# Antibody Fv variants against a putative pre-16S rRNA nuclease

The target was a putative pre-16S rRNA nuclease: MVSSQHRLPDRPGELDPGRGRRVGIDVGSVRIGVAASDPDGILATPVETVRRDRSGKHLRRLAALVAELHAVEVVVGLPRTLADRTGPSARDAIELAEALAGRIAPTPVRLADERLTTVSAQRSLRAAGVSAKHQRAVVDQAAAVAILQSWLDQRRGMAGGLTDG

Starting Fv, with heavy (H:) and light (L:) chains each numbered sequentially: VH: QITLKESGPTLVKPTQTLTLTCTVSGFSYTKYLDNWIRQPPGKALEWLGVIYYNDNKRYNAAFMSRLTITKDNSKNQVVLTMNNMDPVDTATYYCARSTHEDSDDGFQYWGQGTLVTVSS VL: DIQMTQSPSSLSASVGDRVTITCKASQDIYKFLAWYQQKPGKAPKLLIYDADTRYTGVPDRFSGSGYGTDFTFTISSLQPEDIATYFCQQNFVNPFTFGQGTKLEIK

Predicted structure:
Amino acid sequence: MVSSQHRLPDRPGELDPGRGRRVGIDVGSVRIGVAASDPDGILATPVETVRRDRSGKHLRRLAALVAELHAVEVVVGLPRTLADRTGPSARDAIELAEALAGRIAPTPVRLADERLTTVSAQRSLRAAGVSAKHQRAVVDQAAAVAILQSWLDQRRGMAGGLTDG
Amino acid sequence: QITLKESGPTLVKPTQTLTLTCTVSGFSYTKYLDNWIRQPPGKALEWLGVIYYNDNKRYNAAFMSRLTITKDNSKNQVVLTMNNMDPVDTATYYCARSTHEDSDDGFQYWGQGTLVTVSS
Amino acid sequence: DIQMTQSPSSLSASVGDRVTITCKASQDIYKFLAWYQQKPGKAPKLLIYDADTRYTGVPDRFSGSGYGTDFTFTISSLQPEDIATYFCQQNFVNPFTFGQGTKLEIK
Repeated sequence: MVSSQHRLPDRPGELDPGRGRRVGIDVGSVRIGVAASDPDGILATPVETVRRDRSGKHLRRLAALVAELHAVEVVVGLPRTLADRTGPSARDAIELAEALAGRIAPTPVRLADERLTTVSAQRSLRAAGVSAKHQRAVVDQAAAVAILQSWLDQRRGMAGGLTDG
Repeated sequence: QITLKESGPTLVKPTQTLTLTCTVSGFSYTKYLDNWIRQPPGKALEWLGVIYYNDNKRYNAAFMSRLTITKDNSKNQVVLTMNNMDPVDTATYYCARSTHEDSDDGFQYWGQGTLVTVSS
Repeated sequence: DIQMTQSPSSLSASVGDRVTITCKASQDIYKFLAWYQQKPGKAPKLLIYDADTRYTGVPDRFSGSGYGTDFTFTISSLQPEDIATYFCQQNFVNPFTFGQGTKLEIK
């Protein structure tokens, strides 16, 4: 059983599962944004917004998306505060990541430090224009795209030799 | 009307490889999961693994080193291969299908099961 | 692995009785729990999924409830054709695991 007391962000490229699609997840209190990469792991694009459900249905849908896409790695955004690193939003993201990891094992679930992404800037810019339910879903997916794109870019930078082929 | 039927040997010697075939007939959903589950005599069911419609696979870690699940879509068949059989593997083996469509975490369709005895 | 513990392991009841079987998970599994009926020499049959939802065609005398770790299966008025072994199954995390079963007999 994995402890939820402390979990540090994962480092892109470590224990890398190789070539294949990645899935990125932005955990909100009501909605979860989902993004996916191409099979070469270069470009993140929006996929879906999944509504949270206390019965766990969102976990079923996320696991189904991972299976449908043949994802080799899942990246969950980890929001962190300067003072604590493990605030209420961070605990929520960690708990979702751990539950999802148990369901999709052995597919790895990573925590990506959101402070290393453009996600907050993207949320601010897009939220200013949101006026409909469908448009809000697009905003949530854009945050997931930002999380995943940052992971993919860092992964390539960390593994200078991964692109030799 | 979906039906599943397991076929293969009923007697296997220790160390041999078991191959069981599940033949699926009738119309089914396009997004289905086919599972192998066994029941040793007088004991609880044990989930072995699953193969998805898109060939994605998950295995029970306790069996993963000697277990392979494959499919042949042209014959509507799902195949279980289990290496290095031992008398403790004596069980009734079932294939079972579930769907993703409606919170599909139960196994809705089961084959009749086939008893496999492992003895010298 | 999540252990599923059923109570009781066997049960005798009369036609018309209310029958209750419990299932306890070793970890929180939300509502990811199913109940099956297995008659001698037959494959299991799904009765309840998501802890409390009857599968299509299942008579309404069968019901389930629970959330988290403690789950209950009930037959409101036992019928002769309900003689079977009943077992729960979690499908929250791999490997999916089953209870040991409750053998139900008629007095």

All structures and binding outcomes here were predicted by computer, and none was measured.

## The heavy-chain loops

Trial 1 changed H:Asp105, which formed a salt bridge with target Arg60, to Glu. Predicted binding was unchanged, and the starting design was kept. The longer side chain made the same bridge, so the extra reach apparently added little.

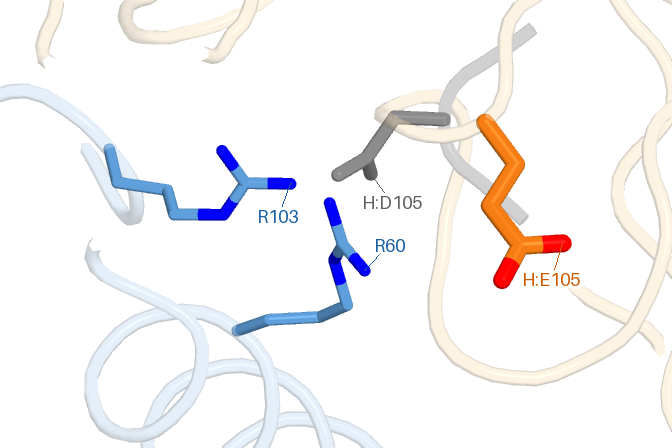
H:Asp105 (gray) to Glu (orange), with target Arg60 and Arg103 (blue). Here and below, any dashes link polar atoms that lie close in one sampled model; some don't hold up in repeat predictions, and the text doesn't count them.

Trial 2 combined H:Asn54 to Ile, H:Asn56 to Ser and L:Phe32 to Val. Both asparagines touched target His70, H:Asn54 hydrogen-bonded to target Ala67 and His70, and the phenylalanine lay against target Gly56, Arg60 and Arg103. Predicted binding was greatly reduced. No reliable complex emerged, so the loss of the asparagine's side-chain hydrogen bonds was only a possible cause.

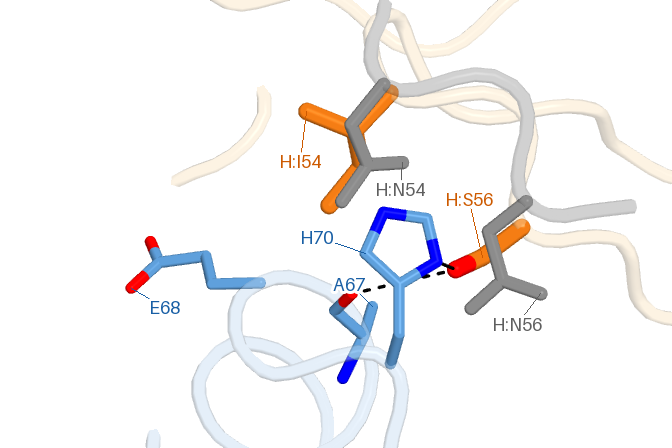
H:Asn54 to Ile and H:Asn56 to Ser, with target Ala67, Glu68 and His70.

Trial 3 changed H:His100, which had no stable target contact, to Tyr. The replacement was predicted to be tolerated but was not adopted. The ring reached target Ala64, a gain perhaps offset by H:Asn54 losing some contact with target His70.

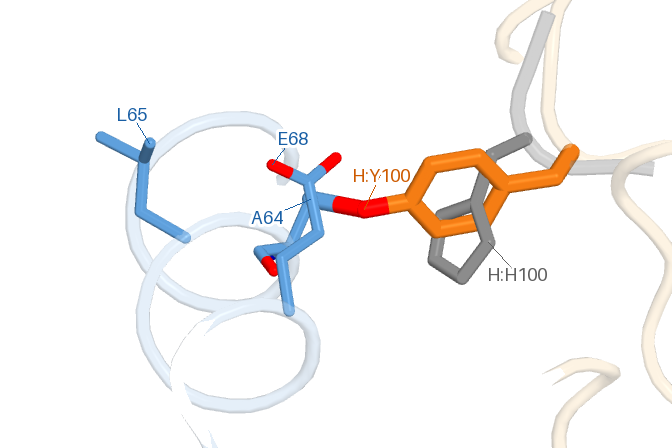
H:His100 to Tyr, with target Ala64, Leu65 and Glu68.

Trial 4 changed H:Tyr52 to Phe, H:Tyr53 to Phe and H:Arg58 to Lys. The first tyrosine rested on target Ala67 and the second grazed target Glu68, while the arginine touched target Ile104 and hydrogen-bonded to target Thr107. The calculation strongly disfavored the set and could not place the antibody with confidence. Although conservative, these replacements removed hydroxyl and guanidinium groups that may have mattered.

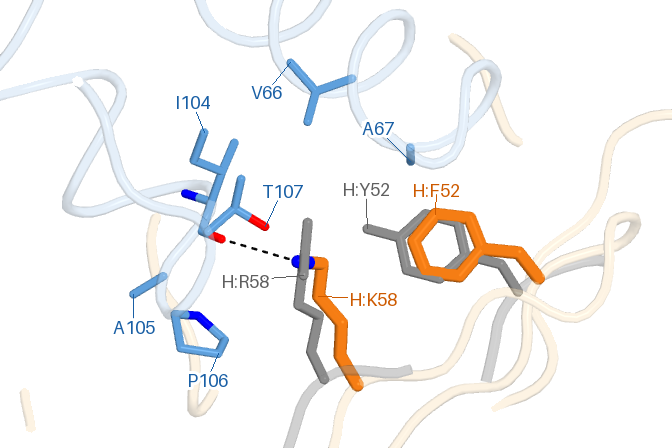
H:Arg58 to Lys and H:Tyr52 to Phe, with target Ala67, Ile104 and Thr107.

Trial 5 changed H:His100, still without a steady partner, to Phe. Predicted binding improved, making this the best design so far. The ring packed against target Ala64 and Glu68, probably covering their nonpolar carbons. Tyrosine had engaged only the alanine, which suggested that its hydroxyl suited the site less well.

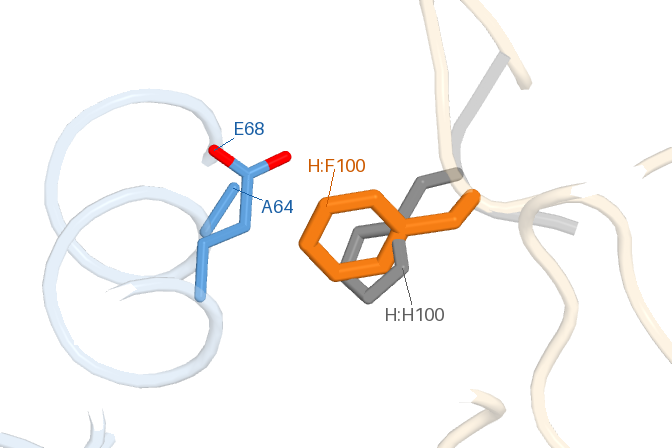
H:His100 to Phe, with target Ala64 and Glu68.

## The light-chain loops and the heavy-chain aromatics

Trial 6 combined H:Asp105 to Glu, L:Tyr30 to Leu and L:Val93 to Arg. The aspartate now bridged target Arg60 and Arg103, the tyrosine touched target Ser55 and Leu59, and the valine met target Gly102 and Arg103. The modelled interaction got stronger, and all three were carried forward. H:Glu105 had no steady contact, L:Leu30 kept only target Ser55, and L:Arg93 kept only target Gly102. These sparser contacts did not explain the gain.

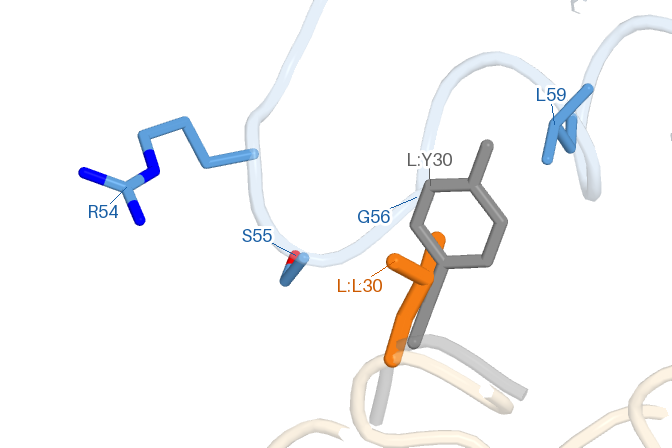
L:Tyr30 to Leu, with target Ser55, Gly56 and Leu59.

Trial 7 changed H:Asp55 to Leu, L:Asn91 to Asp and L:Arg93 to Gln. The old residues respectively grazed target His70, made a backbone hydrogen bond to target Arg103 and touched target Gly102. Predicted binding was unchanged, so the set was left out. L:Asp91 added a salt bridge to target Arg60, whose benefit may have been cancelled by the cost of stripping water from the charges.

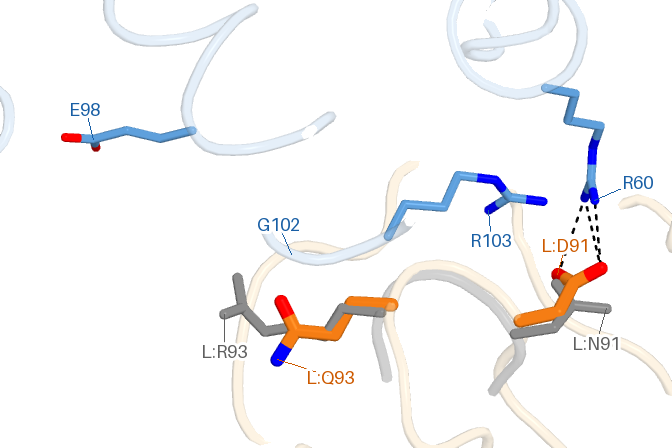
L:Asn91 to Asp and L:Arg93 to Gln, with target Arg60, Gly102 and Arg103.

Trial 8 changed H:Tyr52 to Arg at target Ala67, L:Leu30 to Asn at target Ser55, and L:Phe32 to Ser at target Gly56, Arg60 and Arg103. This was predicted to be very damaging. H:Arg52 bridged to target Glu68, but H:Lys31 and H:Phe100 lost their hold on that residue. L:Ser32 hydrogen-bonded to target Arg60, while L:Asn30 only skimmed the surface. The new polar contacts probably failed to repay the lost packing.

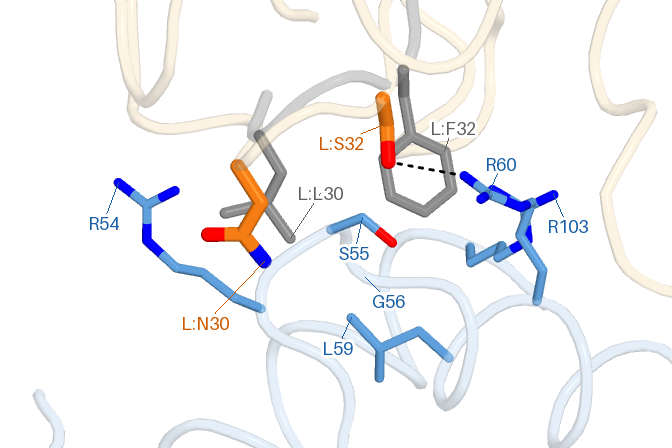
L:Phe32 to Ser and L:Leu30 to Asn, with target Ser55, Gly56, Arg60 and Arg103.

Trial 9 combined H:Phe100 to Gly, L:Leu30 to Lys and L:Arg93 to Val. The ring had covered target Ala64 and Glu68, and the other two had touched target Ser55 and Gly102, respectively. The modelled interaction got weaker. Glycine made no lasting contact and lysine scarcely reached the serine, losses that seemingly outweighed new salt bridges from H:Glu101 to target Arg61 and H:Asp102 to target Arg103.

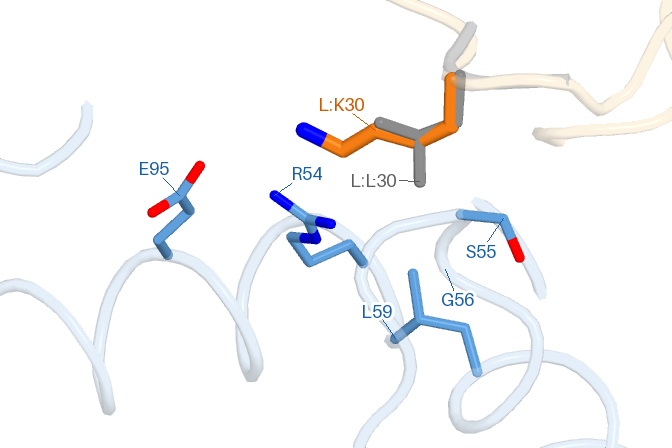
L:Leu30 to Lys, with target Arg54, Ser55 and Glu95.

Trial 10 changed H:Phe100 to Trp, L:Phe32 to Tyr and L:Asn94 to His. The first ring sat on target Ala64 and Glu68, the second on target Gly56, Arg60 and Arg103, and the asparagine shared a backbone hydrogen bond with target Gly102. Predicted binding was sharply reduced. The binding geometry was uncertain, though three larger side chains could have crowded the interface.

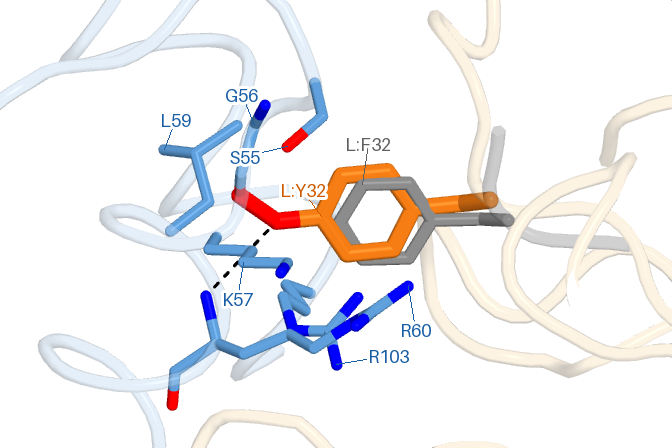
L:Phe32 to Tyr, with target Gly56, Arg60 and Arg103.

Trial 11 changed H:Tyr52 to Leu at target Ala67, H:Phe100 to Asn at target Ala64 and Glu68, and L:Leu30 back to Tyr at target Ser55. The calculation heavily disfavored this variant. L:Tyr30 kept the serine contact, but H:Leu52 hardly reached the target and H:Asn100 had no stable partner. Removing both rings from the target helix was the likely cause.

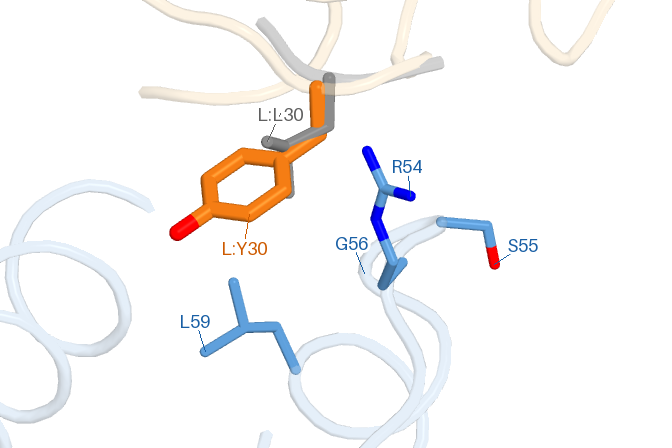
L:Leu30 to Tyr, with target Ser55, Gly56 and Leu59.

Trial 12 combined H:Tyr52 to Val, L:Lys31 to Tyr and L:Arg93 to Gln, at positions touching target Ala67, Ser55 and Gly102, respectively. The modelled interaction became much weaker, with no dependable structure. The glutamine had appeared in a tolerated set in trial 7, so suspicion fell more on the other two replacements.

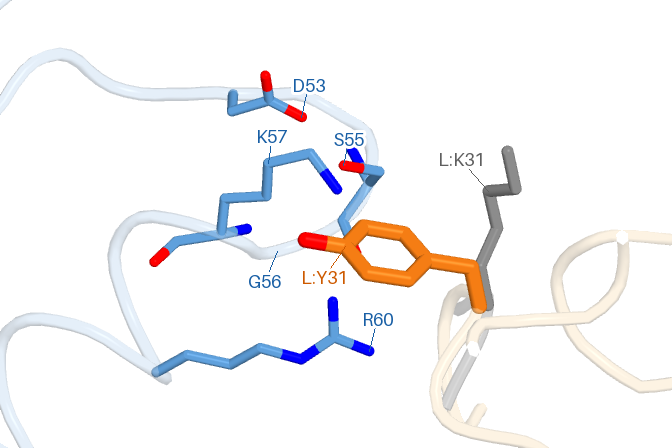
L:Lys31 to Tyr, laid onto the earlier design's pose, with target Asp53, Ser55 and Lys57.

Trial 13 changed H:Tyr52 to Met, H:Phe100 to Leu and L:Phe32 to Tyr. The heavy-chain rings had covered target Ala64, Ala67 and Glu68, and the light-chain ring target Gly56, Arg60 and Arg103. The combination was predicted to be severely damaging. Its contacts could not be assigned, but flexible aliphatic side chains may have substituted poorly for flat rings on the helix.

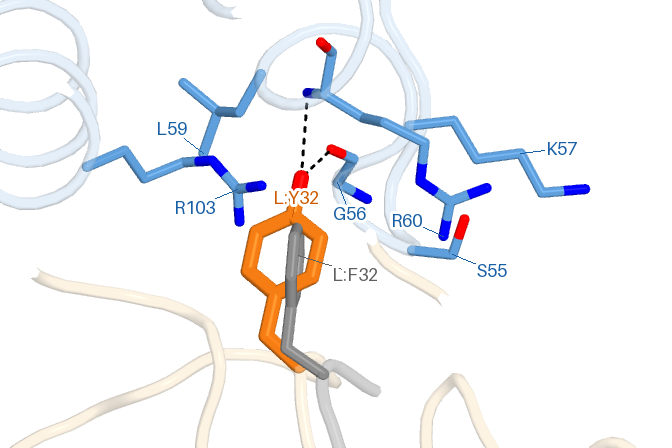
L:Phe32 to Tyr, with target Gly56, Leu59, Arg60 and Arg103.

## Around target Arg103 and the adjoining loop

Trial 14 changed H:Asp55 to Gln, H:Arg58 to Tyr and L:Phe92 to Trp. The aspartate brushed target His70, the arginine hydrogen-bonded to target Thr107 and the backbone of target Ile104, and the phenylalanine's backbone bonded to target Arg103. Predicted binding was greatly reduced, leaving no trustworthy arrangement. As in trial 4, losing the arginine's hydrogen bonds was a plausible contributor.

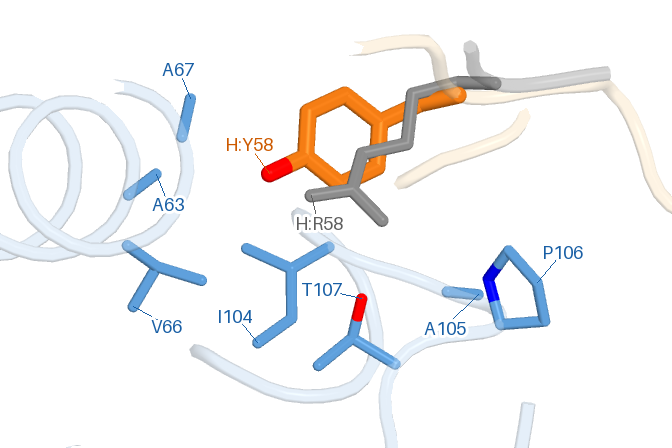
H:Arg58 to Tyr, with target Ile104, Pro106 and Thr107.

Trial 15 combined H:Ser103 to Gly, L:Phe32 to Leu and L:Asn94 to Leu. The serine lacked a steady contact, the ring lay on target Gly56, Arg60 and Arg103, and the asparagine's backbone bonded to target Gly102. The calculation favored the set, which became the best design so far. L:Leu94 kept the backbone bond and added packing against target Arg103, while L:Leu32 retained only target Gly56. L:Lys31 gained a backbone hydrogen bond with target Ser55. A closer fit of the light chain may have helped, though no single replacement could be credited.

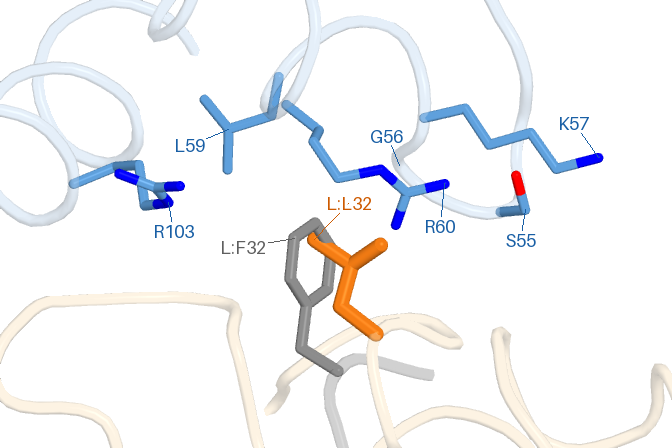
L:Phe32 to Leu, with target Ser55, Gly56, Arg60 and Arg103.

## Charged and polar positions along the target helix

Trial 16 changed H:Lys31 to Arg, H:Glu101 to Asp and L:Lys31 to Gly. The heavy-chain lysine bridged to target Glu68, the glutamate had no regular partner, and the light-chain lysine held target Ser55. Predicted binding was unchanged, and the set was not kept. H:Arg31 preserved the bridge, although near the like charge of target Arg61, and L:Gly31 preserved the backbone bond. Keeping both links probably explained the tolerance.

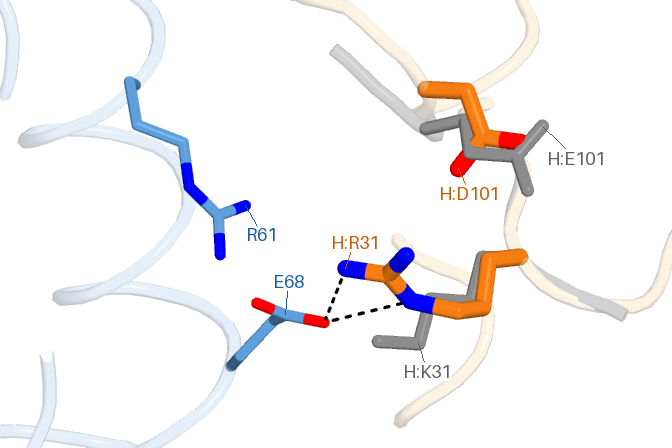
H:Lys31 to Arg and H:Glu101 to Asp, with target Arg61 and Glu68.

Trial 17 changed H:Asn56 to Tyr, H:Glu105 to Arg and L:Arg93 to Gln. The asparagine touched target Ala67 and His70 and bonded to the alanine's backbone, the glutamate grazed target Arg60, and the arginine met target Gly102. The set was predicted to be tolerated but was not adopted. H:Tyr56 kept the packing without the bond, and H:Arg105 lay against target Arg60 despite their like charges. Gains and losses apparently balanced.

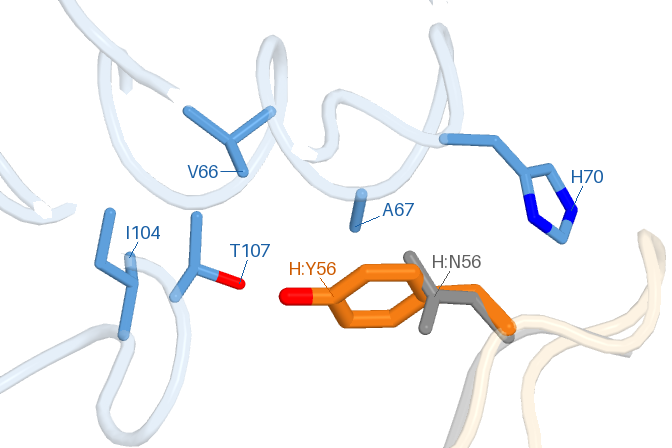
H:Asn56 to Tyr, with target Val66, Ala67 and His70.

## The whole interface

The best design overall came from trial 15, with a confidently modelled interface and predicted binding greatly improved over the start. It carried H:His100 to Phe, H:Ser103 to Gly, H:Asp105 to Glu, L:Tyr30 to Leu, L:Phe32 to Leu, L:Val93 to Arg and L:Asn94 to Leu.

Final sequence: VH: QITLKESGPTLVKPTQTLTLTCTVSGFSYTKYLDNWIRQPPGKALEWLGVIYYNDNKRYNAAFMSRLTITKDNSKNQVVLTMNNMDPVDTATYYCARSTFEDGDEGFQYWGQGTLVTVSS VL: DIQMTQSPSSLSASVGDRVTITCKASQDILKLLAWYQQKPGKAPKLLIYDADTRYTGVPDRFSGSGYGTDFTFTISSLQPEDIATYFCQQNFRLPFTFGQGTKLEIK

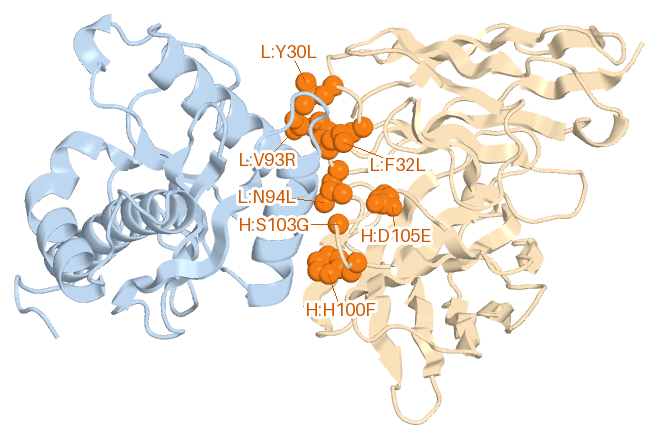
The final complex, with the target pale blue, the binder pale orange and side chains differing from the start as orange spheres.

The predictions favored aromatic rings against target Ala64, Ala67 and Glu68. H:Phe100 was the only replacement shown to help alone, and every variant lacking H:Tyr52 fared much worse, though always with other replacements present. Polar anchors surrounded these rings: a positive side chain at H:31 for target Glu68, H:Asn54 for target His70 and nearby backbone, H:Arg58 for target Ile104 and Thr107, and L:Asp50 for target Arg60.

On the light chain, the favored combinations placed leucines at L:30 and L:32 against target Ser55 and Gly56, and at L:94 against target Arg103. Backbone hydrogen bonds at L:31 and L:94 survived side-chain changes, and H:105 and L:93 accepted varied residues.

Extra salt bridges did not reliably improve predicted binding. The calculations argued against combinations that removed H:Tyr52, H:Asn54, H:Arg58 or H:Phe100, or that put Val, Ser or Tyr at L:32.